# Editing an antibody Fv against a Bacillota antirepressor domain protein

The starting design was an antibody Fv modeled against an antirepressor protein C-terminal domain-containing protein from Bacillota.

Target: MRMSARFVGNKVGMDTKWVYDLWEKMGVVIKDKSGDWILTKYGRSIGGKMSKSNYCSVPTFKFEIIEKKMIDFYNMCQK

Starting design: VH: QVQLQQSGAELVRPGTSVKVSCKASGYTFLYHQMEWIKQRPGQGLEWIGVINALNGYKNYNEKFRVKATLTADKSSSTAYMQLSSLTSDDSAVYFCARIYDGYWGQGTLVTVSA VL: DIVMTQAAPSVPVTPGESVSISCRSSKSLHEDDDDDMLFWFLQRPGQSPQVLIYRVSIRSSGVPDRFSGSGSGTAFTLRISRVEAEDVGVYYCMQDTSVTTTFGSGTRLEIK

The two are predicted to dock like this:
Amino acid sequence: MRMSARFVGNKVGMDTKWVYDLWEKMGVVIKDKSGDWILTKYGRSIGGKMSKSNYCSVPTFKFEIIEKKMIDFYNMCQK
Amino acid sequence: QVQLQQSGAELVRPGTSVKVSCKASGYTFLYHQMEWIKQRPGQGLEWIGVINALNGYKNYNEKFRVKATLTADKSSSTAYMQLSSLTSDDSAVYFCARIYDGYWGQGTLVTVSA
Amino acid sequence: DIVMTQAAPSVPVTPGESVSISCRSSKSLHEDDDDDMLFWFLQRPGQSPQVLIYRVSIRSSGVPDRFSGSGSGTAFTLRISRVEAEDVGVYYCMQDTSVTTTFGSGTRLEIK
């Protein structure tokens, strides 16, 4: 239900890098100076949370919410 | 290279408004949030708020909700902060920043003097 | 809003000694996130702040390993071993666990 970029990628058929690049362009995540992905304030406003994944914490979202935002963003860019 | 270039120092009267600019270069302005921070002389840092130029999202520290207005101009890659109804408590250095990857503007000194 | 408290406004230190700087939050930073989104910044005299430590314990690029961060929940510590003259400045903690951000009050490190 709540998914990282890796799991979102698996669900939508794209690799993790593609998902993070899209999330960055959507304004929901940014890289910190150490190179790790963290949430923006906008990302938190749509329900983003930092969750443990293996050895680090990563941005996660409820899939239904982030999928809708990803589709809306993609459709906006097609215009 | 990422740069945040702020407008120059302001000397203004109480009760007026001032608009500080922050011109971004060296990165895609729309893909990064911009945050604003206040620092009074000899004192600590206060977070004012954030703006996302791509989608128009804004949020403010409640202390500054009435005082500050954040805007952005996509075409010039410039963020703005307007301070209204100025008092001596507003005299400070103001920074724009990408806080988490370590890019801060040089600061803008605002001095409110009768 | 989450209040971040640094109880010591300044800490004098002799070069070569170690020092710890404390930071406390009014609310557990673990409450909403699985991680403590707590950062440490250094502001040297006349400069803009710079990030020193990410997410409690991760040093920014170029930061010596004599700087270390620890803690969780409501209590966090920055430790500086073998303090050098270049370490002079004000150290701030900062939380980012919600739609707002809060800085600690700052702790000035002074060389005797």
């Amino acid at each position: 239900m709540r998914m990282s970029a890796r799991f979102v990628g698996n669900k939508v058929g794209m690799d993790t890098k593609w998902v993070y690049d899209l999330w960055e362009k959507m304004g929901v995540v940014i890289k910190d100076k150490s190179g790790d992905w963290i949430l923006t304030k906008y990302g938190r406003s749509i329900g983003g949370k930092m969750s443990k994944s293996n050895y680090c914490s990563v941005p996660t979202f409820k899939f239904e919410i982030i999928e809708k935002k990803m589709i809306d963003f993609y459709n906006m860019c097609q215009k | 290279q990422v740069q945040l270039q702020q407008s120059g120092a302001e000397l203004v009267r109480p009760g007026t408004s001032v608009k500080v600019s922050c011109k971004a270069s060296g990165y895609t302005f729309l893909y990064h949030q911009m945050e604003w921070i206040k620092q009074r002389p000899g004192q600590g840092l206060e977070w004012i708020g954030v703006i996302n130029a791509l989608n128009g999202y804004k949020n403010y520290n409640e202390k500054f909700r009435v005082k500050a207005t954040l805007t952005a101009d996509k075409s010039s890659s410039t963020a703005y902060m307007q301070l209204s109804s100025l008092t001596s408590d507003d005299s400070a250095v103001y920074f724009c920043a990408r806080i988490y990857d370590g890019y801060w503007g040089q600061g803008t000194l605002v001095t409110v003097s009768a | 809003d989450i209040v971040m408290t640094q109880a010591a406004p300044s800490v004098p230190v002799t070069p070569g000694e170690s020092v710890s700087i404390s930071c406390r939050s009014s609310k557990s930073l673990h409450e909403d996130d699985d991680d403590d989104m707590l950062f440490w910044f250094l502001q040297r005299p006349g400069q803009s702040p710079q990030v020193l430590i990410y997410r409690v314990s991760i040093r920014s690029s170029g930061v010596p390993d004599r700087f270390s961060g620890s803690g969780s929940g409501t209590a966090f510590t920055l430790r500086i071993s073998r303090v050098e003259a270049e370490d002079v400045g004000v150290y701030y903690c900062m939380q980012d666990t919600s739609v707002t951000t809060t800085f600690g009050s700052g702790t000035r490190l002074e060389i005797k």

Numbering runs sequentially along each chain, without an antibody scheme. The Fv surrounded target Lys41, which formed salt bridges with heavy-chain Glu35 and light-chain Asp96. CDR-H2 lay against target Met26, Tyr42 and Ser45, while the light chain reached target Asp32 through Asp36, Arg44 and Met50.

The structures were computed, so read every binding effect as a prediction, not a measurement. Each mutant was made from the best design so far, called the template.

## Light-chain D33G and T100P

Light-chain Asp33 formed a salt bridge with target Arg44 and contacted Met50, while light-chain Thr100 grazed target Lys41. The mutant was predicted to bind far less strongly than the template and was dropped. It had no reliable placement on the target. Glycine loosens a backbone and proline restricts it, so either may have disturbed a loop.

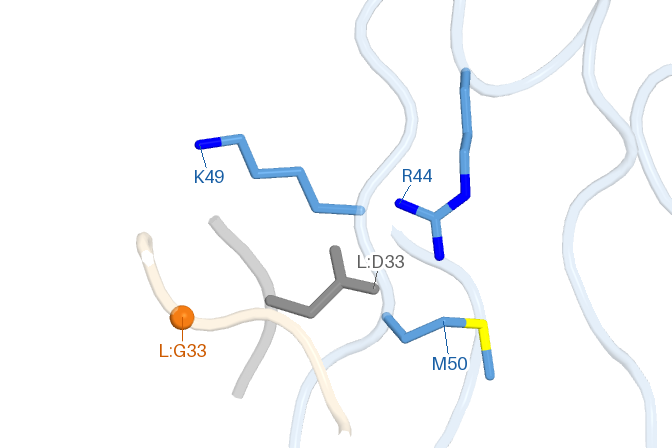
Light-chain D33G, with the old side chain in gray, the new residue in orange, and target Arg44, Lys49 and Met50 in blue. Here and below, any dashes link polar atoms that lie close in one sampled model; the description keeps to bonds found in a majority of the models.

## Heavy-chain Y100W and light-chain S98K

Heavy-chain Tyr100 rested on target Ile30 and Ile38 and hydrogen-bonded to Lys41. Light-chain Ser98 skimmed target Lys41 and Arg44. This mutant was a worse predicted binder, so the template stayed. Its position was uncertain, but the indole may have been too bulky, or the added lysine repelled by those basic residues.

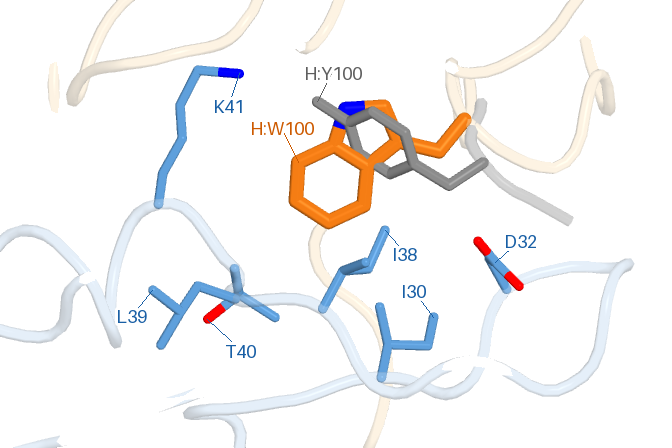
Heavy-chain Y100W with target Ile30, Ile38 and Lys41.

## Heavy-chain V50F and light-chain Y54A

Heavy-chain Val50 touched target Lys41. Light-chain Tyr54 covered target Asp32 through Ser34, hydrogen-bonding to the Lys33 backbone. In the modeled complex, the mutant bound less favorably and was set aside. Phenylalanine still met target Lys41, but alanine hardly reached Asp32. Losing the tyrosine's broad contact was a plausible cost, though crowding by phenylalanine was also possible.

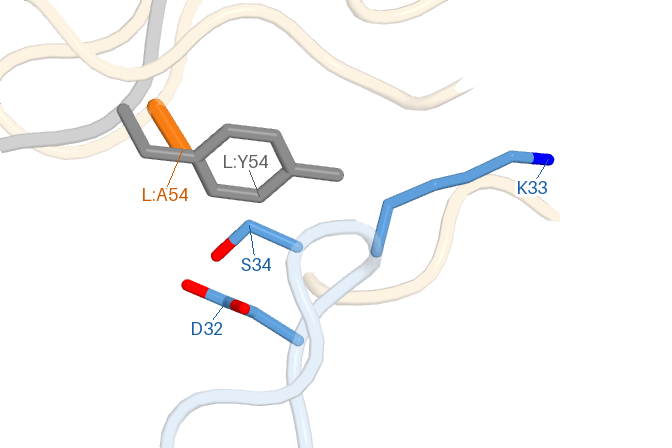
Light-chain Y54A with target Asp32, Lys33 and Ser34.

## Heavy-chain Q33L and light-chain R55D

Heavy-chain Gln33 touched target Thr40 and hydrogen-bonded to the Lys41 backbone. Light-chain Arg55 formed salt bridges with target Asp32 and Asp36. The mutant was expected to bind far worse and was discarded. No dependable arrangement emerged. Placing an acid opposite acids likely hurt, and leucine's side chain cannot hydrogen-bond.

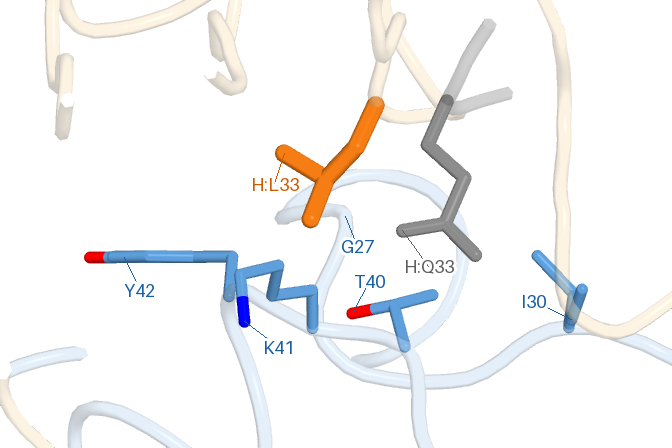
Heavy-chain Q33L with target Thr40, Lys41 and Tyr42.

## Heavy-chain Y100F and light-chain S98E

These edits removed the hydroxyl from heavy-chain Tyr100, a hydrogen-bond partner of target Lys41, and replaced light-chain Ser98 near target Lys41 and Arg44. According to the prediction, the Fv held the target about as well, and the template stood. Phenylalanine kept contact with target Ile38, and the glutamate's backbone bonded to Lys41. Heavy-chain Glu35 lost its salt bridge, so gains and losses may have balanced.

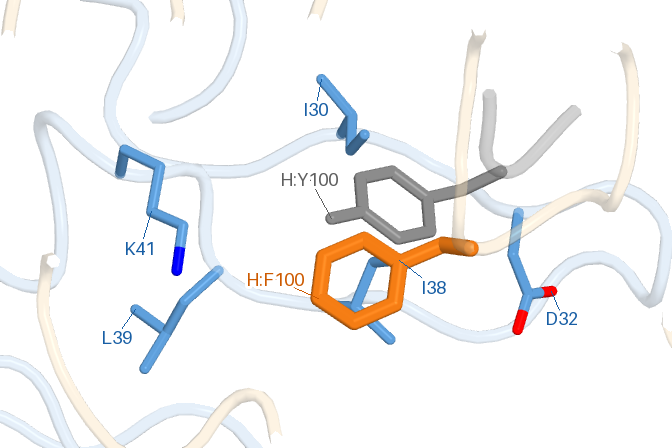
Heavy-chain Y100F with target Ile30, Ile38 and Lys41.

## Heavy-chain Y57W and light-chain S60D

Heavy-chain Tyr57 lay across target Lys41, Tyr42 and Ser45, while light-chain Ser60 only brushed target Lys33. The pair strengthened predicted binding, and this mutant became the template. Tryptophan covered the same residues, and aspartate formed a salt bridge with target Lys33. The charge pair, the broader ring or both apparently outweighed contacts lost elsewhere.

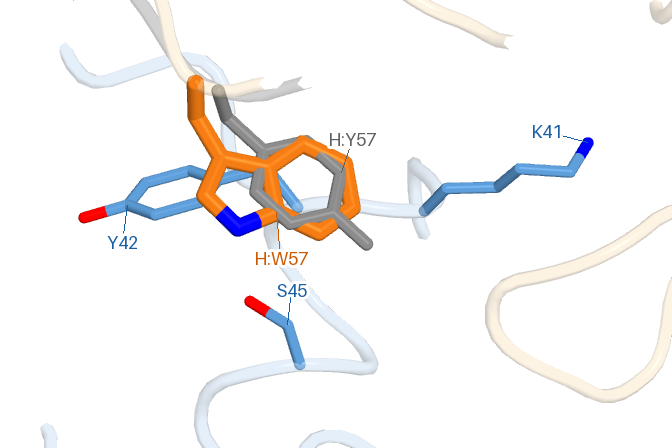
Heavy-chain Y57W with target Lys41, Tyr42 and Ser45.

## Heavy-chain N55Q and light-chain S98E

Heavy-chain Asn55 now scarcely reached target Met26 and Tyr42, and light-chain Ser98 remained marginal at target Lys41 and Arg44. The mutant was computed to bind about as strongly as the template and was not kept. Glutamine hydrogen-bonded to target Tyr42 and the Met26 backbone, while glutamate stayed peripheral. The new bonds may only have repaid the cost of displacing water.

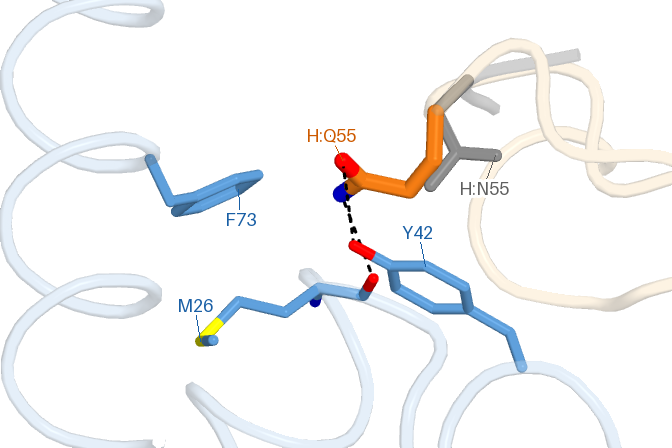
Heavy-chain N55Q with target Met26, Tyr42 and Phe73.

## Heavy-chain V50D and light-chain D60Q

Heavy-chain Val50 sat against target Lys41, and light-chain Asp60 paired with target Lys33. The mutant was a far worse predicted binder and was rejected. It could not be placed with confidence. Glutamine removed a pairing charge, and burying aspartate where valine had been was probably costly, even near a lysine.

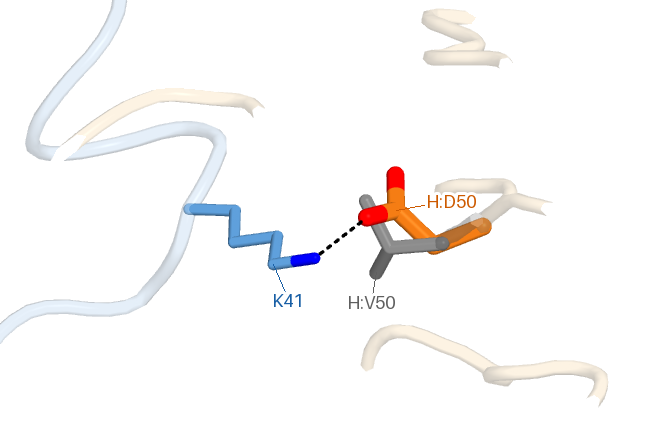
Heavy-chain V50D with target Lys41.

## Heavy-chain N52Q and L54M

Heavy-chain Asn52 lightly touched target Met26, Gly27 and Tyr42, and heavy-chain Leu54 leaned on target Met26. The modeled complex was more favorable, and both edits entered the template. Glutamine contacted target Gly27 and Tyr42 and hydrogen-bonded to the Gly27 backbone, while methionine reached Phe73. Longer side chains seemed to fill this patch better.

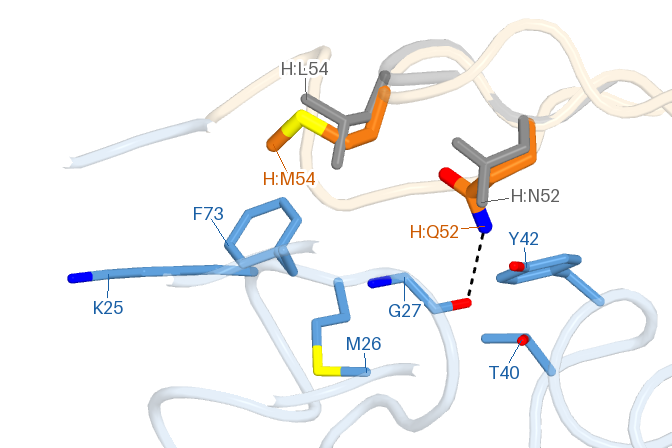
Heavy-chain N52Q and L54M with target Met26, Gly27, Tyr42 and Phe73.

## Heavy-chain H32W and light-chain M37E

Heavy-chain His32 grazed target Ile30, as light-chain Met37 did target Arg44. The mutant was expected to bind far worse and went no further. Tryptophan settled on target Ile30, but glutamate made no salt bridge, and heavy-chain Gln52 slipped off target Tyr42. These contacts hardly explained so large a drop; an unpaired, partly buried charge was one possibility.

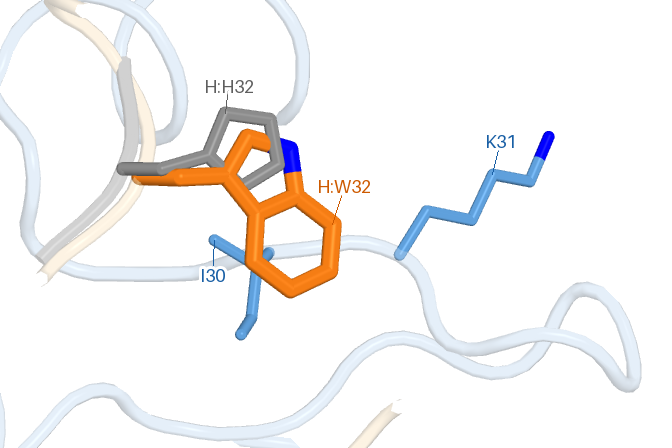
Heavy-chain H32W with target Ile30 and Lys31.

## Heavy-chain Q33Y and light-chain E31D

Heavy-chain Gln33 contacted target Thr40 and bonded to the Lys41 backbone, while light-chain Glu31 skirted target Arg44 and Lys49. The prediction made this mutant worse at holding the target, so the template remained. Tyrosine met target Ile30 instead, and aspartate found no steady partner. Losing the backbone hydrogen bond was a likely contributor.

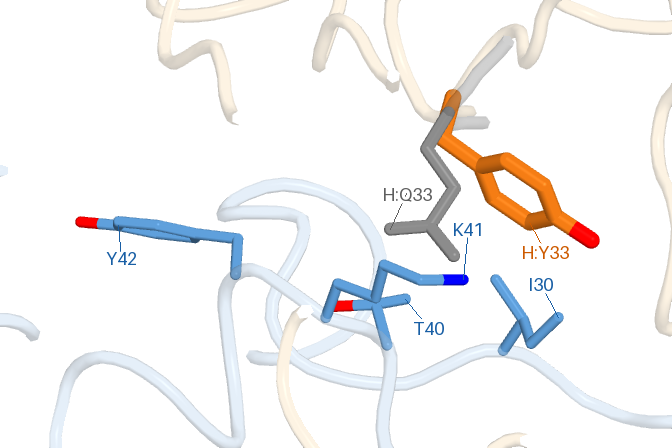
Heavy-chain Q33Y with target Ile30, Thr40 and Lys41.

## Heavy-chain Q52L and light-chain D33R

Heavy-chain Gln52 bonded to target Gly27 and touched Tyr42. Light-chain Asp33 by now rested on target Lys52, without its original salt bridge. Predicted binding strengthened, and both edits were carried forward. Leucine kept the packing without the hydrogen bond, arginine only brushed target Met50 and Ser51, and heavy-chain Met54 gained contact with target Met26. A more hydrophobic CDR-H2 seemed the likelier cause, though neither edit was tried alone.

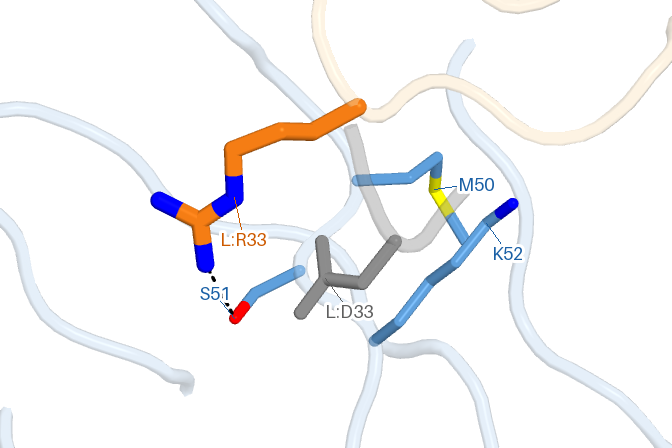
Light-chain D33R with target Met50, Ser51 and Lys52, the old binder laid onto the new pose.

## Heavy-chain Q33E and M54L

Heavy-chain Gln33 bonded to the target Lys41 backbone, and heavy-chain Met54 nestled among target Met26, Phe73 and Met76. The mutant was predicted to bind about as strongly as the template, which was retained. Glutamate bonded to the backbone of target Lys41 and Tyr42, while leucine kept Met26 and Phe73. Both replacements apparently did much the same jobs as before.

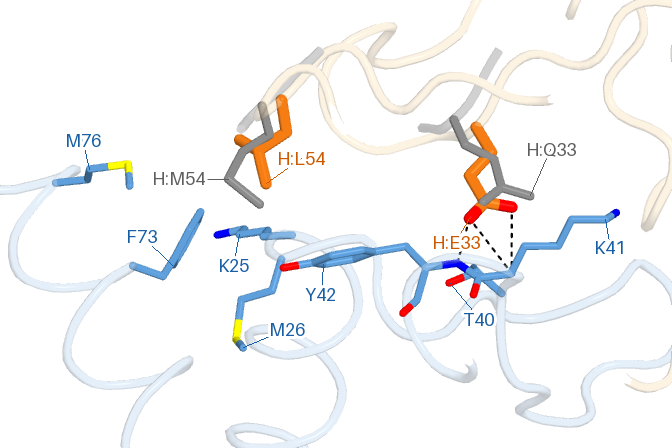
Heavy-chain M54L and Q33E with target Met26, Lys41, Tyr42, Phe73 and Met76.

## Light-chain R33A and T97I

Light-chain Arg33 skimmed target Met50 and Ser51, and the backbone of light-chain Thr97 bonded to target Arg44. The mutant was about as good a predicted binder and was not adopted. Alanine touched target Ser51 and Lys52 and bonded through its backbone to Ser57, perhaps offsetting the lost Arg44 bond. The binder's arginine therefore looked dispensable.

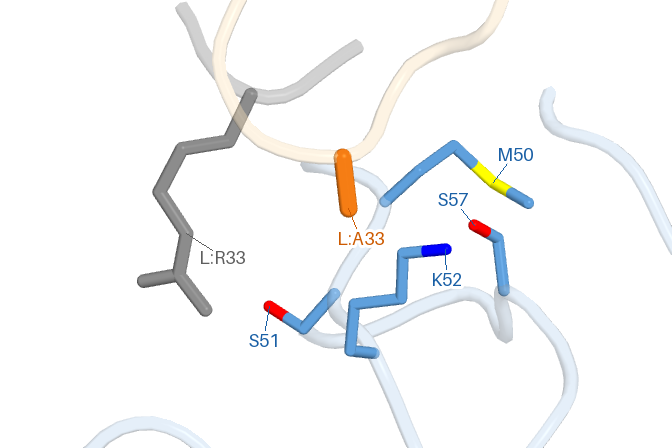
Light-chain R33A with target Ser51, Lys52 and Ser57.

## Heavy-chain H32L and light-chain D96M

Heavy-chain His32 now lay against target Ile30, and light-chain Asp96 paired with target Lys41. In the modeled complex, the mutant bound far less favorably and was dropped. Leucine preserved the Ile30 contact, but methionine could not replace the salt bridge. That loss probably dominated, despite extra packing elsewhere.

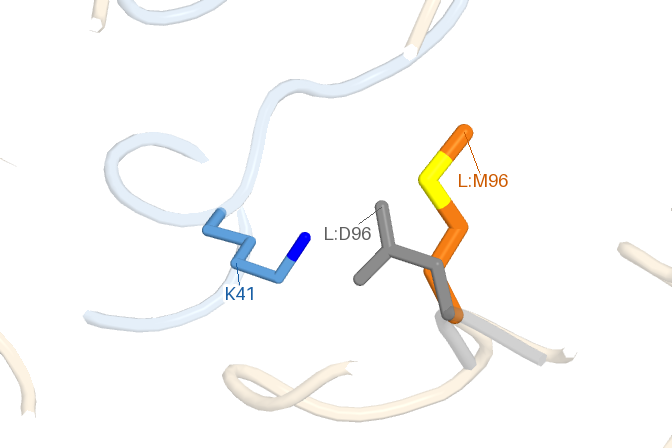
Light-chain D96M with target Lys41.

## Light-chain R55L and T97W

Light-chain Arg55 paired with target Asp32 and Asp36 and touched Ile38, while the light-chain Thr97 backbone bonded to target Arg44. The mutant was expected to bind far worse, leaving the template unchanged. Both replacements made only glancing contact. Since a mutant containing T97I had tolerated losing the Arg44 bond, the missing salt bridges were the stronger suspect, although tryptophan's bulk may have contributed.

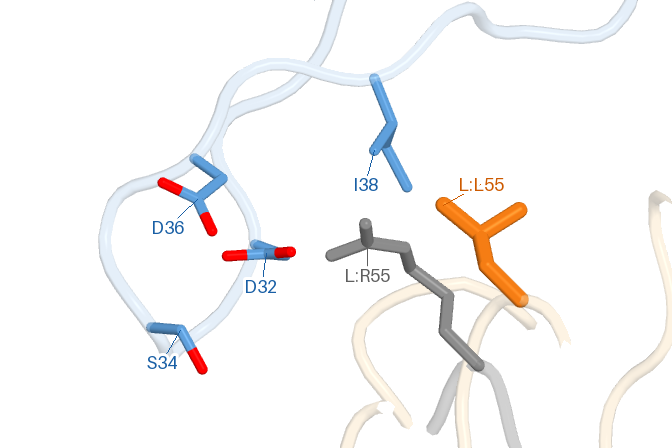
Light-chain R55L with target Asp32, Ser34, Asp36 and Ile38.

## The best design

The best design carried heavy-chain N52L (by way of glutamine), L54M and Y57W, plus light-chain D33R and S60D. It was predicted to bind far better than the start, with a confidently modeled interface.

Final design: VH: QVQLQQSGAELVRPGTSVKVSCKASGYTFLYHQMEWIKQRPGQGLEWIGVILAMNGWKNYNEKFRVKATLTADKSSSTAYMQLSSLTSDDSAVYFCARIYDGYWGQGTLVTVSA VL: DIVMTQAAPSVPVTPGESVSISCRSSKSLHEDRDDDMLFWFLQRPGQSPQVLIYRVSIRDSGVPDRFSGSGSGTAFTLRISRVEAEDVGVYYCMQDTSVTTTFGSGTRLEIK

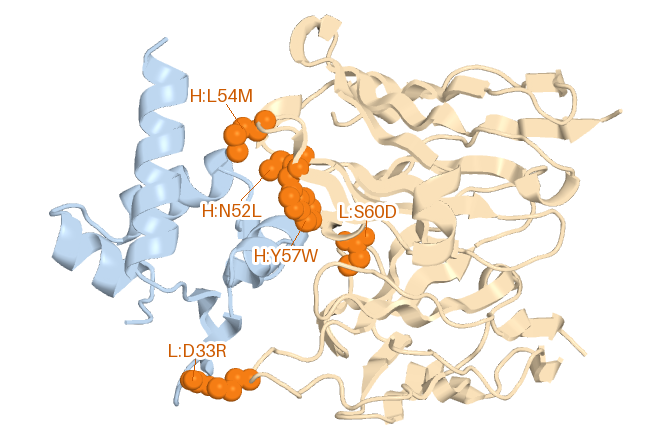
The final complex, with the target in pale blue, the binder in pale orange and side chains that differ from the start as orange spheres.

## What this target wants

Because edits came in pairs, preferences at single positions remain inferences. The predictions favored matched charges: heavy-chain Glu35 and especially light-chain Asp96 around target Lys41, light-chain Arg55 against target Asp32 and Asp36, and light-chain Asp60 beside target Lys33.

They also favored a hydrophobic CDR-H2, with heavy-chain Leu52 on target Gly27 and Tyr42, methionine or leucine at heavy-chain 54 on target Met26 and Phe73, and heavy-chain Trp57 across target Lys41, Tyr42 and Ser45. Glutamine or glutamate at heavy-chain 33 suited the target Lys41 backbone, and light-chain Tyr54 suited target Lys33. Light-chain 33 needed no particular charge.

The predictions argued against removing the charge at light-chain 55 or 96, putting an acid or a large ring at heavy-chain 50, placing leucine or tyrosine at heavy-chain 33, and trimming light-chain Tyr54. Adding bulk or hydrogen bonds did not by itself ensure better predicted binding.